The target is a bacterial eRF1 domain-containing protein, or possibly one domain of it.

Target sequence: MKLLNHAQINELAKFKSQKHFITSAYLDTNKSHQTYKEIKLRLKNLLNRARTKLGELNLSKEKKESLQEDLSQIEKYLHRNLSSYHHPGLAIFSCARENFWEEFNLPEPPRNRIIFDRNAYVRHLSAILDEHKRIGTLVLDRKEAKLYQVFMDDIKLIEEIRGEVPPKVREGGWEGYESKRIERHIETHLHDYFKICAQKTFNLFQKNQFEWFFLGCKEEYLPIIKEHLHPYLLQRFKGQIKATPNDNEDKTFEEIKNLEKELKEKEKEQLVKQLIAEIQKDGLAITGLDSTLDYLNRSAVQSLLVTRYYSQPGYFCPKCHFLYASYTTCPGCQIPTQPVLDVIDEAIEMALDKNCEVKHINPPTQLQNYGHIGAFLRFKP

Starting minibinder sequence: MILDAESINGFNFYLMRDLDTGSYYFEVRNVDPSSPFEPFRIDIDEVDDDLFDDFVDAFVKAVS

Predicted starting complex, target first:
């Protein structure tokens, strides 16, 4: 299983066969919003539909046979591995006749999709990668500090810093003057140590320009370390994690990923609130399936927001490729439309083709009250 | 959420989970929405793909 990064996406995108097409599978394996039975059923349905689509393609028998082998290998892989698989998503790229097989754990559930094409369909991998932040994390106590860099599933310990702060002195009774003098001395050492930590953190920031900054420390240290942090680090500070320098890298990574997840969910719900506010002031935003498809067809959508797992039957014009919720006749072309089983999947693909942002919003969300779909607009035509 | 679907004899059949309530149901639509066939929904207690297949078969026989 390979870690998702830009270099691997680029290598994957370069693969080609002289004779055969590539099967690209995006598989939703998320157990937090689906039962295992639901996951299995949806993946079975996905594979069955891929087989039907394959039979309808205008390809040579040899190319179709290679693609059928891909589907069989994916099905066998899922049968063996799905019950023990704990990531929310899985991407598989296969060309059986070339002995080509690449698989990636996905940090978020994709929409279930199988694509047959001359190239690996990497667009959804690229979208996942582009949404993730570079994270700098400083974990400290009086004895040591550790500075981490995180991106996606990759964590690196960049630096360890040793603290030389004297131990805390037990409060003296009648000798309170000496106790206060010793406390000021200790406090000065603590500030000097934290100043070094802040400087090392800023040096990392200058090299790698991380977008989010996390701190792992006791509450008593938070104001002290913040006093020494460069304003650019303070601007990127997003919260504290429950980790100490004595925790191993795996524990620290888990806490970083927990805060990252919370922040991403909060950002997405904030986008939904902004969408609603924009609609209420009659601005550049809309909700509802009919309006969203209309503006998407007109290339007026900047950002598409969809409740995760929202699915809706719909229609497609084979001439202009426009998407509709209910029209059996294309209004522009005056020819019969074709039914599609899930027009939301098609809308997402159209949005990606038009370089729109696509934001998947986990339920519960206010977007549920606005038809599960909406968009920020570039303009109103 | 679409869990399963089938197209046969000019009808689309869906096995669904309602995102708002969590309820499972079958839904049937004519492929041609200008058809006088009214779409309908049948609530079910649990996900059961065999029950879905049986429902599709029974419906197809009934309209044949």
């Amino acid at each position: 299983m390979k870690l998702l990064n830009h270099a691997q996406i680029n290598e994957l995108a370069k693969f080609k066969s002289q004779k055969h097409f590539i099967t690209s599978a995006y598989l939703d394996t998320n157990k937090s919003h689906q039962t295992y039975k639901e996951i299995k059923l949806r993946l079975k349905n996905l594979l069955n539909r891929a087989r039907t689509k394959l039979g309808e393609l205008n390809l040579s028998k040899e190319k179709k046979e290679s693609l059928q082998e891909d589907l069989s290998q994916i099905e066998k892989y899922l049968h063996r591995n799905l019950s023990s698989y704990h990531h929310p998503g899985l991407a598989i790229f296969s060309c059986a006749r070339e002995n080509f097989w690449e698989e990636f754990n996905l940090p978020e559930p994709p929409r279930n999709r199988i694509i047959f094409d001359r190239n690996a369909y990497v667009r959804h991998l690229s979208a996942i990668l582009d949404e993730h932040k570079r994270i700098g994390t400083l974990v400290l106590d009086r004895k040591e500090a550790k500075l981490y860099q995180v991106f996606m599933d990759d964590i690196k310990l960049i630096e360890e810093i040793r603290g030389e702060v004297p131990p805390k002195v037990r409060e003296g009774g009648w000798e309170g003057y000496e106790s206060k003098r010793i406390e000021r001395h200790i406090e000065t050492h603590l500030h000097d140590y934290f100043k070094i930590c802040a400087q090392k953190t800023f040096n990392l920031f200058q090299k790698n320009q991380f977008e989010w900054f996390f701190l792992g420390c006791k509450e008593e240290y938070l104001p002290i370390i913040k006093e020494h942090l460069h304003p650019y680090l303070l601007q990127r500070f997003k919260g504290q994690i429950k980790a100490t320098p004595n925790d191993n890298e795996d524990k620290t990574f888990e806490e970083i990923k927990n805060l990252e997840k919370e922040l991403k969910e909060k950002e997405k719900e904030q986008l939904v609130k902004q969408l609603i506010a924009e609609i209420q002031k009659d601005g550049l935003a809309i909700t509802g399936l009919d309006s969203t498809l209309d503006y998407l067809n007109r290339s007026a959508v900047q950002s598409l927001l969809v409740t995760r797992y929202y699915s809706q039957p719909g229609y497609f014009c084979p001439k202009c490729h426009f998407l509709y919720a209910s029209y059996t006749t294309c209004p522009g072309c005056q020819i019969p439309t074709q039914p599609v089983l899930d027009v939301i999947d098609e809308a997402i693909e159209m949005a990606l083709d038009k370089n729109c942002e696509v934001k998947h919003i986990n339920p519960p969300t206010q977007l549920q009250n606005y038809g599960h779909i909406g968009a920020f607009l570039r303009f109103k035509p | 959420m679409i869990l399963d679907a089938e197209s046969i004899n000019g009808f689309n059949f869906y096995l669904m989970r309602d995102l708002d309530t969590g309820s499972y149901y079958f839904e049937v639509r004519n492929v041609d929405p200008s058809s006088p066939f009214e779409p309908f929904r049948i609530d079910i207690d649990e996900v059961d793909d065999d029950l879905f297949d049986d429902f599709v078969d029974a419906f197809v026989k009934a309209v044949s």

All structures and binding effects described here were predicted by computer, not measured in a laboratory.

Round 1 made the binder edits N12→D, D20→P and R29→K. In terms of predicted binding, this was a step backward from the reference, meaning the best design so far, here the starting one. The binder's loop residue D20 had hydrogen-bonded to target H372, which proline's side chain cannot do, and neighbouring L19 also lost that histidine. On the strands, N12 had only grazed target P339, while K29 brushed target P313 much as R29 had. Disturbing the loop was a plausible cause, though no edit was isolated, and none was kept.

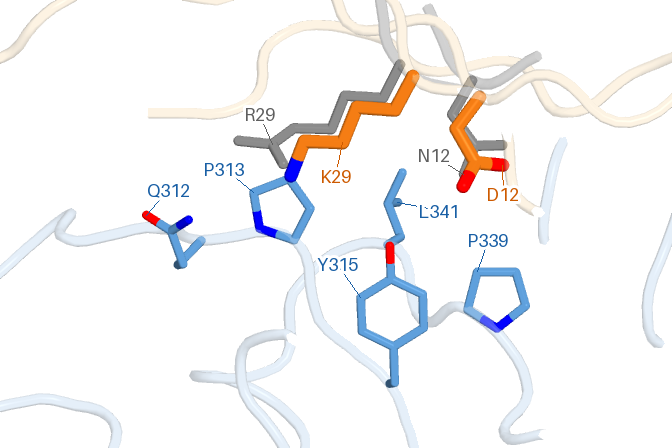
R29→K and N12→D near target P313 and P339, with old side chains gray, new ones orange and target residues blue. Dashes in these pictures mark polar contacts in a single prediction; the discussion ignores those that don't recur across predictions.

Round 2 combined E27→Y in the third strand with D49→W in a loop. This variant's computed binding was stronger than the reference's. E27 had made no lasting contact, whereas the tyrosine lay against target P313, a favourable pairing of rings. W49 gave up the aspartate's salt bridge to target K44 but stayed on L41, offering it a larger nonpolar face. Binder Y14 and R29 also gained hydrogen bonds to the target backbone at L341 and G314, respectively. Either edit could have been responsible, and both entered the reference.

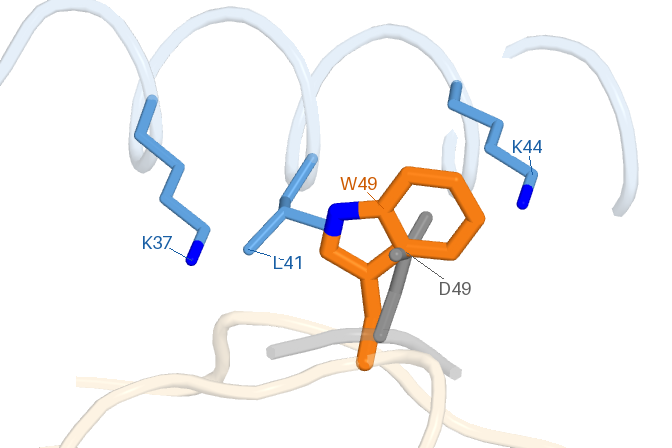
D49→W beside target K37, L41 and K44.

Round 3 tried L3→N, R17→N and L19→E, which the prediction marked as a likely major setback. The variant could not be placed reliably on the target, so only the old contacts offered clues. In the first strand, L3 had rested against target E38 and R42. In the second, R17 had formed a salt bridge with E38 and a hydrogen bond to the target's H33 backbone. Loop residue L19 had nestled among target Y309, Y310 and H372. Losing either leucine's nonpolar surface or the arginine's charge and reach could have hurt. All were discarded.

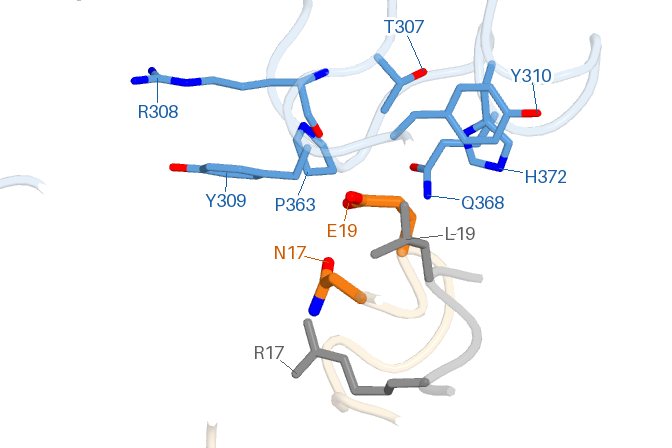
L19→E and R17→N, with target residues including Y309, Y310 and H372.

Round 4 paired L3→N with M16→V. Judged against the reference, the variant's predicted hold was far looser, and it was dropped. Again no dependable binding arrangement emerged. M16, in the second strand, had only skimmed target S311, so suspicion fell on L3: a short polar amide seemed a poor substitute for leucine against the carbon stretches of target E38 and R42. A contribution from M16→V could not be excluded.

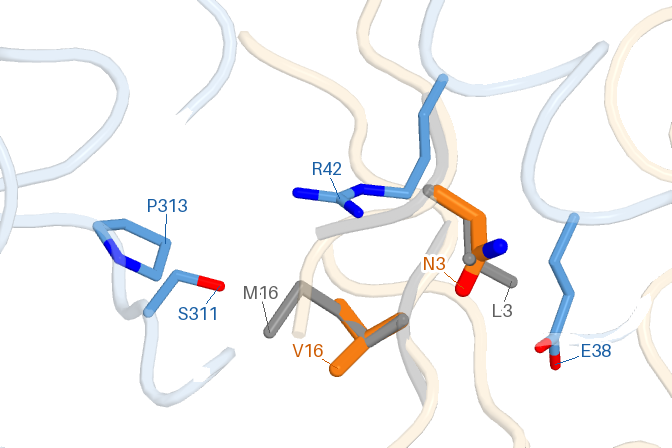
L3→N and M16→V laid onto the earlier design's pose, near target E38, R42, S311 and P313.

Round 5 introduced M1→F, A5→V and L19→M. According to the structural model, they sharply decreased binding, and the reference stood. At the start of the first strand, M1 had lain against target R42 and Y309. The phenylalanine instead met target Y310 and H372, former partners of L19, while M19 made no lasting contact and binder L3 lost R42. V5 remained peripheral, grazing target L341. The bulky ring may have displaced the loop, but that was an inference from combined edits.

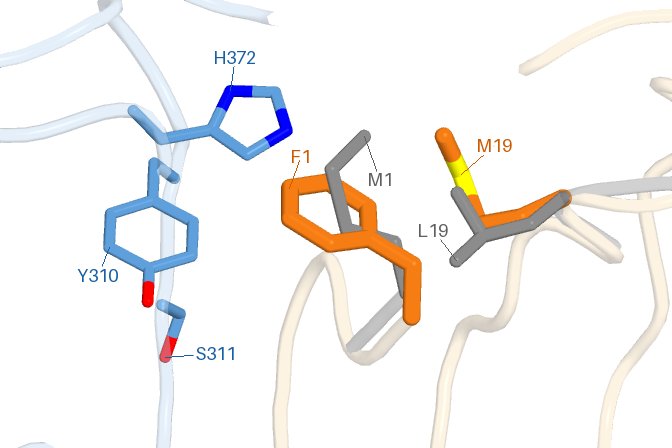
M1→F and L19→M near target Y310, S311 and H372, with the old binder laid onto the new pose.

Round 6 made the single edit Y14→R. For predicted binding, it was a long step backward and was rejected. This second-strand tyrosine had sat against target P313 and L341 and hydrogen-bonded to the L341 backbone. With arginine, the model found no convincing placement. Arginine can donate hydrogen bonds, but a flexible, charged chain probably could not replace a flat ring on that nonpolar patch.

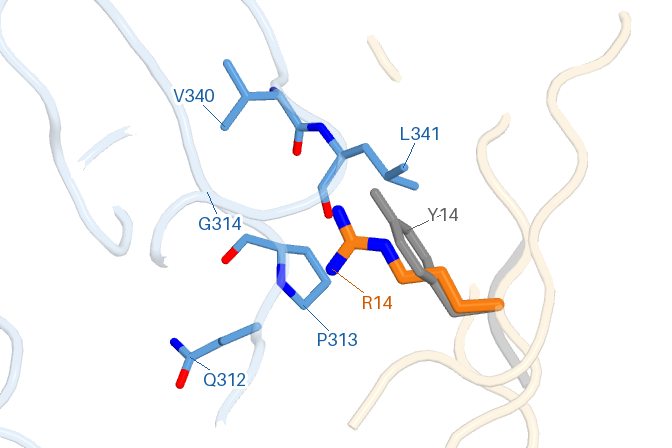
Y14→R laid onto the earlier design's pose, near target P313, G314, V340 and L341.

Round 7 changed a loop residue, P33→S. Its modelled binding was stronger than the reference's. The proline had simply leaned on target T328. Serine preserved that contact, added T337, and hydrogen-bonded to both the backbone and side chain of T337. A small hydroxyl apparently suited this threonine-lined edge, and removing proline's ring may have let the loop adjust. S33 joined the reference.

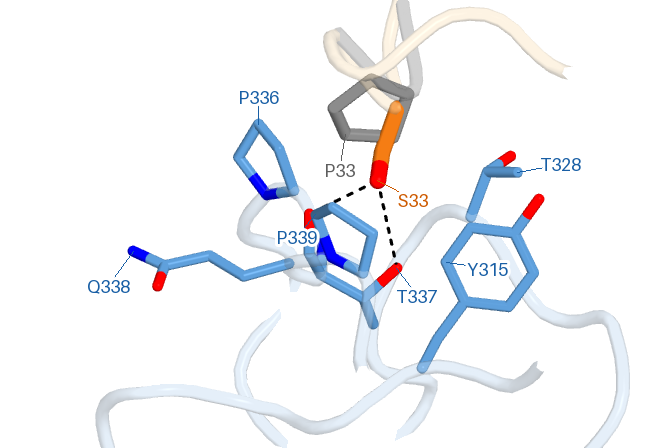
P33→S beside target T328, P336 and T337.

Round 8 tested I2→P in the first strand, a likely severe setback by the prediction. I2 had contacted target S311, L341 and D342, and its backbone had hydrogen-bonded to target R42. The proline variant had no trustworthy position on the target. Proline lacks a backbone NH and fits poorly in strands, so it probably disturbed the main chain as well as removing isoleucine's branched surface. I2 stayed.

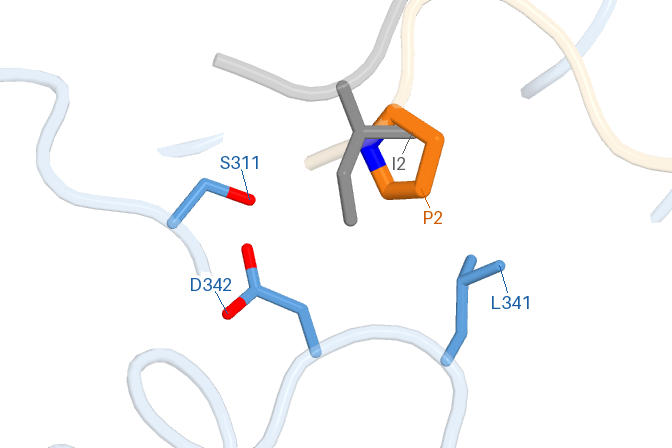
I2→P near target S311, L341 and D342.

Round 9 combined L3→H, L15→E and D20→F. Against the reference, the computed hold was much looser, and the edits were set aside. The model could not settle on a complex. L3 lost the leucine side chain that had met target E38 and R42, and phenylalanine could not reproduce D20's hydrogen bond to target H372. L15 had only brushed target L41, but a charge in that strand might have strained the binder's own fold. These effects could not be separated.

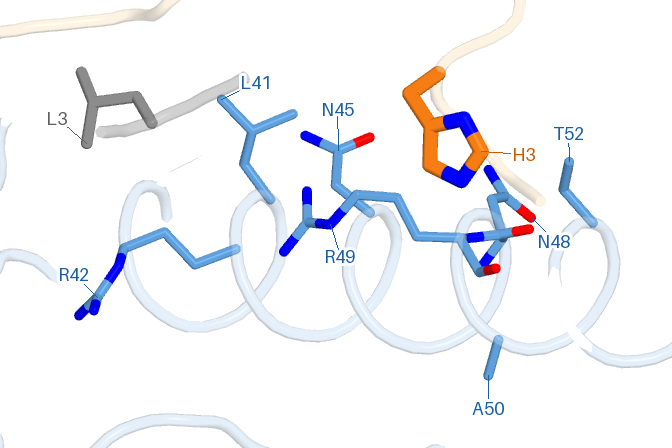
L3→H laid onto the earlier design's pose, near target L41, R42, N45 and R49.

Round 10 made the loop edit V47→I. In the structural model, it left binding essentially unaffected. Although V47 had touched target K37 in the starting design, it had no persistent contact by this stage, and neither did isoleucine. An extra carbon there seemed to have nothing to engage, so the reference kept valine.

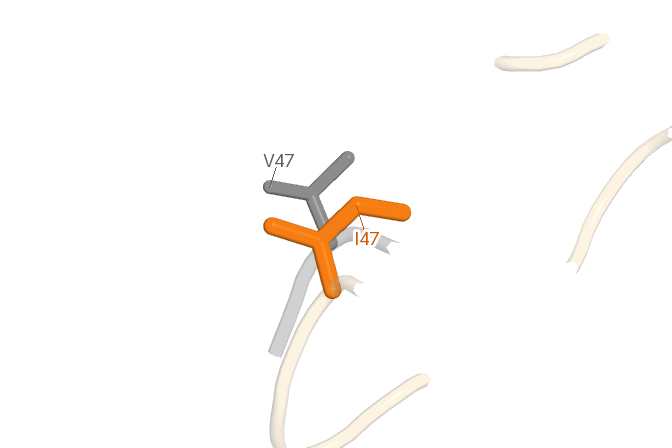
V47→I, with no target residue close enough to be drawn.

Round 11 brought together S7→E in the first strand, V47→I again, and V60→A in the helix. In predicted binding, this was an improvement over the reference. None of these positions steadily touched the target before or after. Elsewhere, binder I2 gained contact with target Q312 and the A5 backbone hydrogen-bonded to target N45, while D20 lay less closely against H372. Since V47→I alone had been neutral, the other edits or the combination may have subtly reseated the binder, but direct contacts did not explain the gain. All three were carried forward.

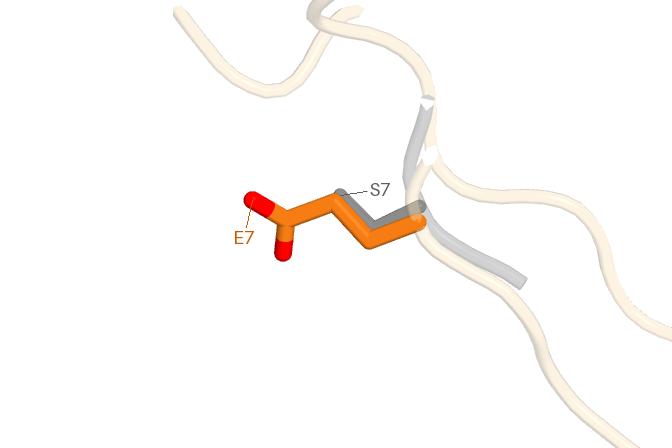
S7→E, with no target residue near enough to be shown.

Round 12 tried A5→E, R29→W and S33→Q. This variant's expected binding was far weaker than the reference's, and it was not adopted. A5's backbone hydrogen bonds to target N45 and R49 gave way to simple contact between E5 and target R49 and L341. W29 spread over target P313, Y315 and P339 but lost the arginine's hydrogen bonds to the G314 and V340 backbone. Q33 kept the bond to the target's T337 backbone but not to its side chain. Binder I2 also lost its backbone bond to target S311. Larger side chains seemingly could not repay the lost hydrogen bonds, though no single edit could be blamed.

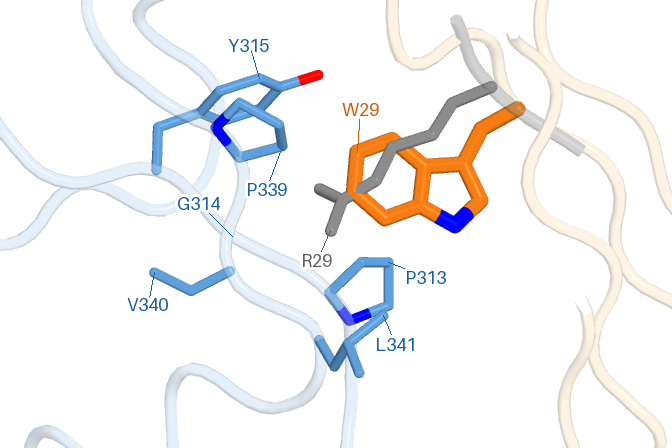
R29→W among target P313, G314, Y315, P339 and V340.

Round 13 made Y14→D, which was likely a large setback for modelled binding. The short aspartate scarcely reached target P313 and L341 and lost the hydrogen bond to the L341 backbone. New contacts elsewhere, including binder M16 on P313, did not compensate. Together with round 6, this suggested that the patch preferred an uncharged ring to a charge of either sign. Y14 was retained.

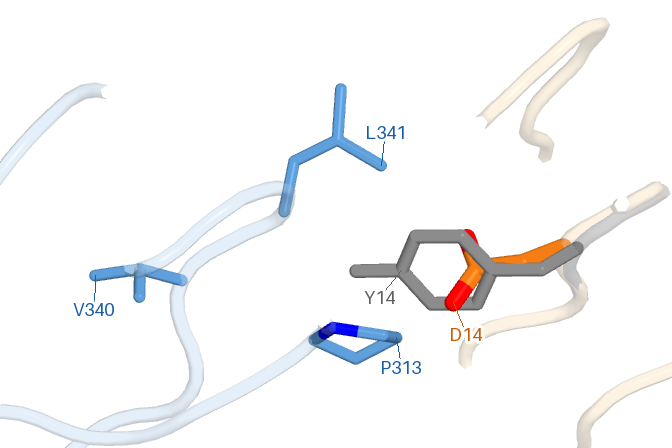
Y14→D beside target P313, V340 and L341.

Round 14 tested L19→M alone. Its predicted hold was neither firmer nor looser than the reference's, so leucine stayed. Methionine, similarly sized and nonpolar, made the same contacts with target Y309, Y310 and H372. That pointed to M1→F, A5→V or the combination as the trouble in round 5, although the surrounding design had since changed.

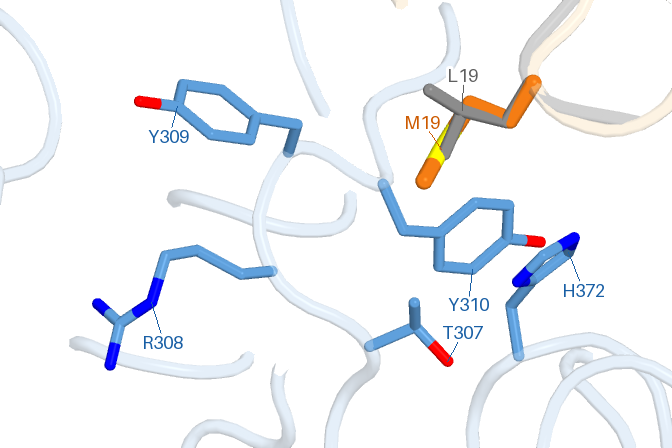
L19→M against target Y309, Y310 and H372.

Round 15 applied L3→R, E7→S and W49→E. According to the model, they greatly decreased binding and were rejected. R3 lost the leucine's contacts with target E38 and R42, perhaps repelled by the latter. W49 had covered target K37 and L41, whereas glutamate only grazed L41. Position 7 stayed clear of the target. Binder M1 also lost R42, and the hydrogen bonds from A5 to target N45 and Y14 to target L341 disappeared. Replacing nonpolar surface with charges was the likeliest cause, though the individual shares were unknown.

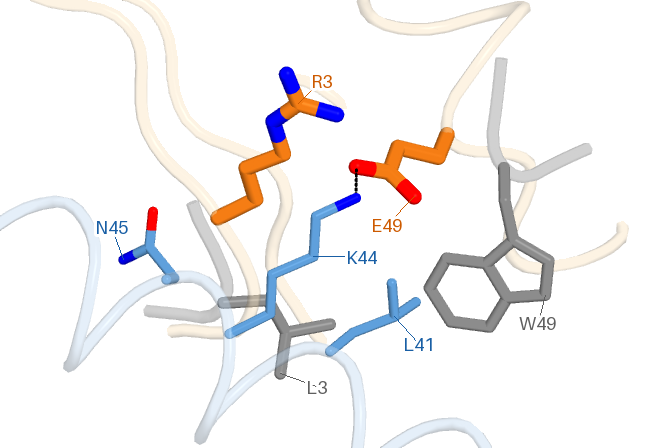
L3→R and W49→E near target L41, K44 and N45, with the old binder laid onto the new pose.

The best design overall was the one from round 11, carrying S7→E, E27→Y, P33→S, V47→I, D49→W and V60→A. Its predicted binding was far better than the starting design's, and its interface was modelled with confidence.

Final sequence: MILDAEEINGFNFYLMRDLDTGSYYFYVRNVDSSSPFEPFRIDIDEIDWDLFDDFVDAFAKAVS

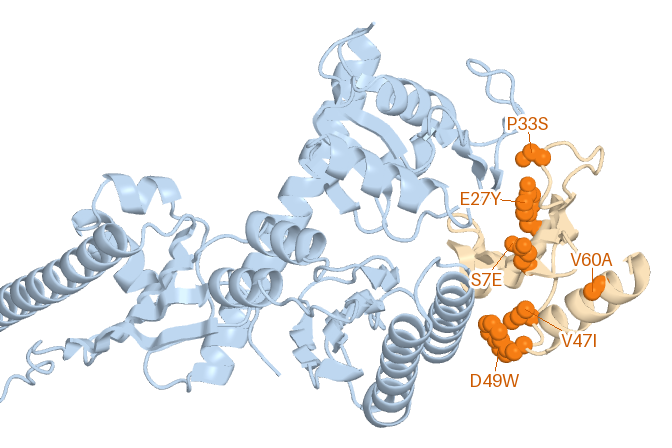
The whole final complex, with the target pale blue, the binder pale orange and the side chains that differ from the start as orange spheres.

The predictions favored a binder with nonpolar side chains on the target's exposed patches and well-placed hydrogen bonds around them. The clearest evidence, from single edits, supported binder Y14 on target P313 and L341, I2 rather than proline beside target S311 and D342, a small hydroxyl at 33 for target T337, and leucine or methionine at 19 against target Y309, Y310 and H372.

Combined edits gave softer support for binder M1 and L3 near target R42, a small residue at 5, and aromatics at 27 for target P313 and at 49 for target K37 and L41. They also favored keeping binder R17 for target E38, D20 for target H372, and R29 for the target backbone at G314 and V340. The changes to avoid were a charge at 14, proline at 2 and, less certainly, polar residues at 3 or added bulk at the cost of hydrogen bonds.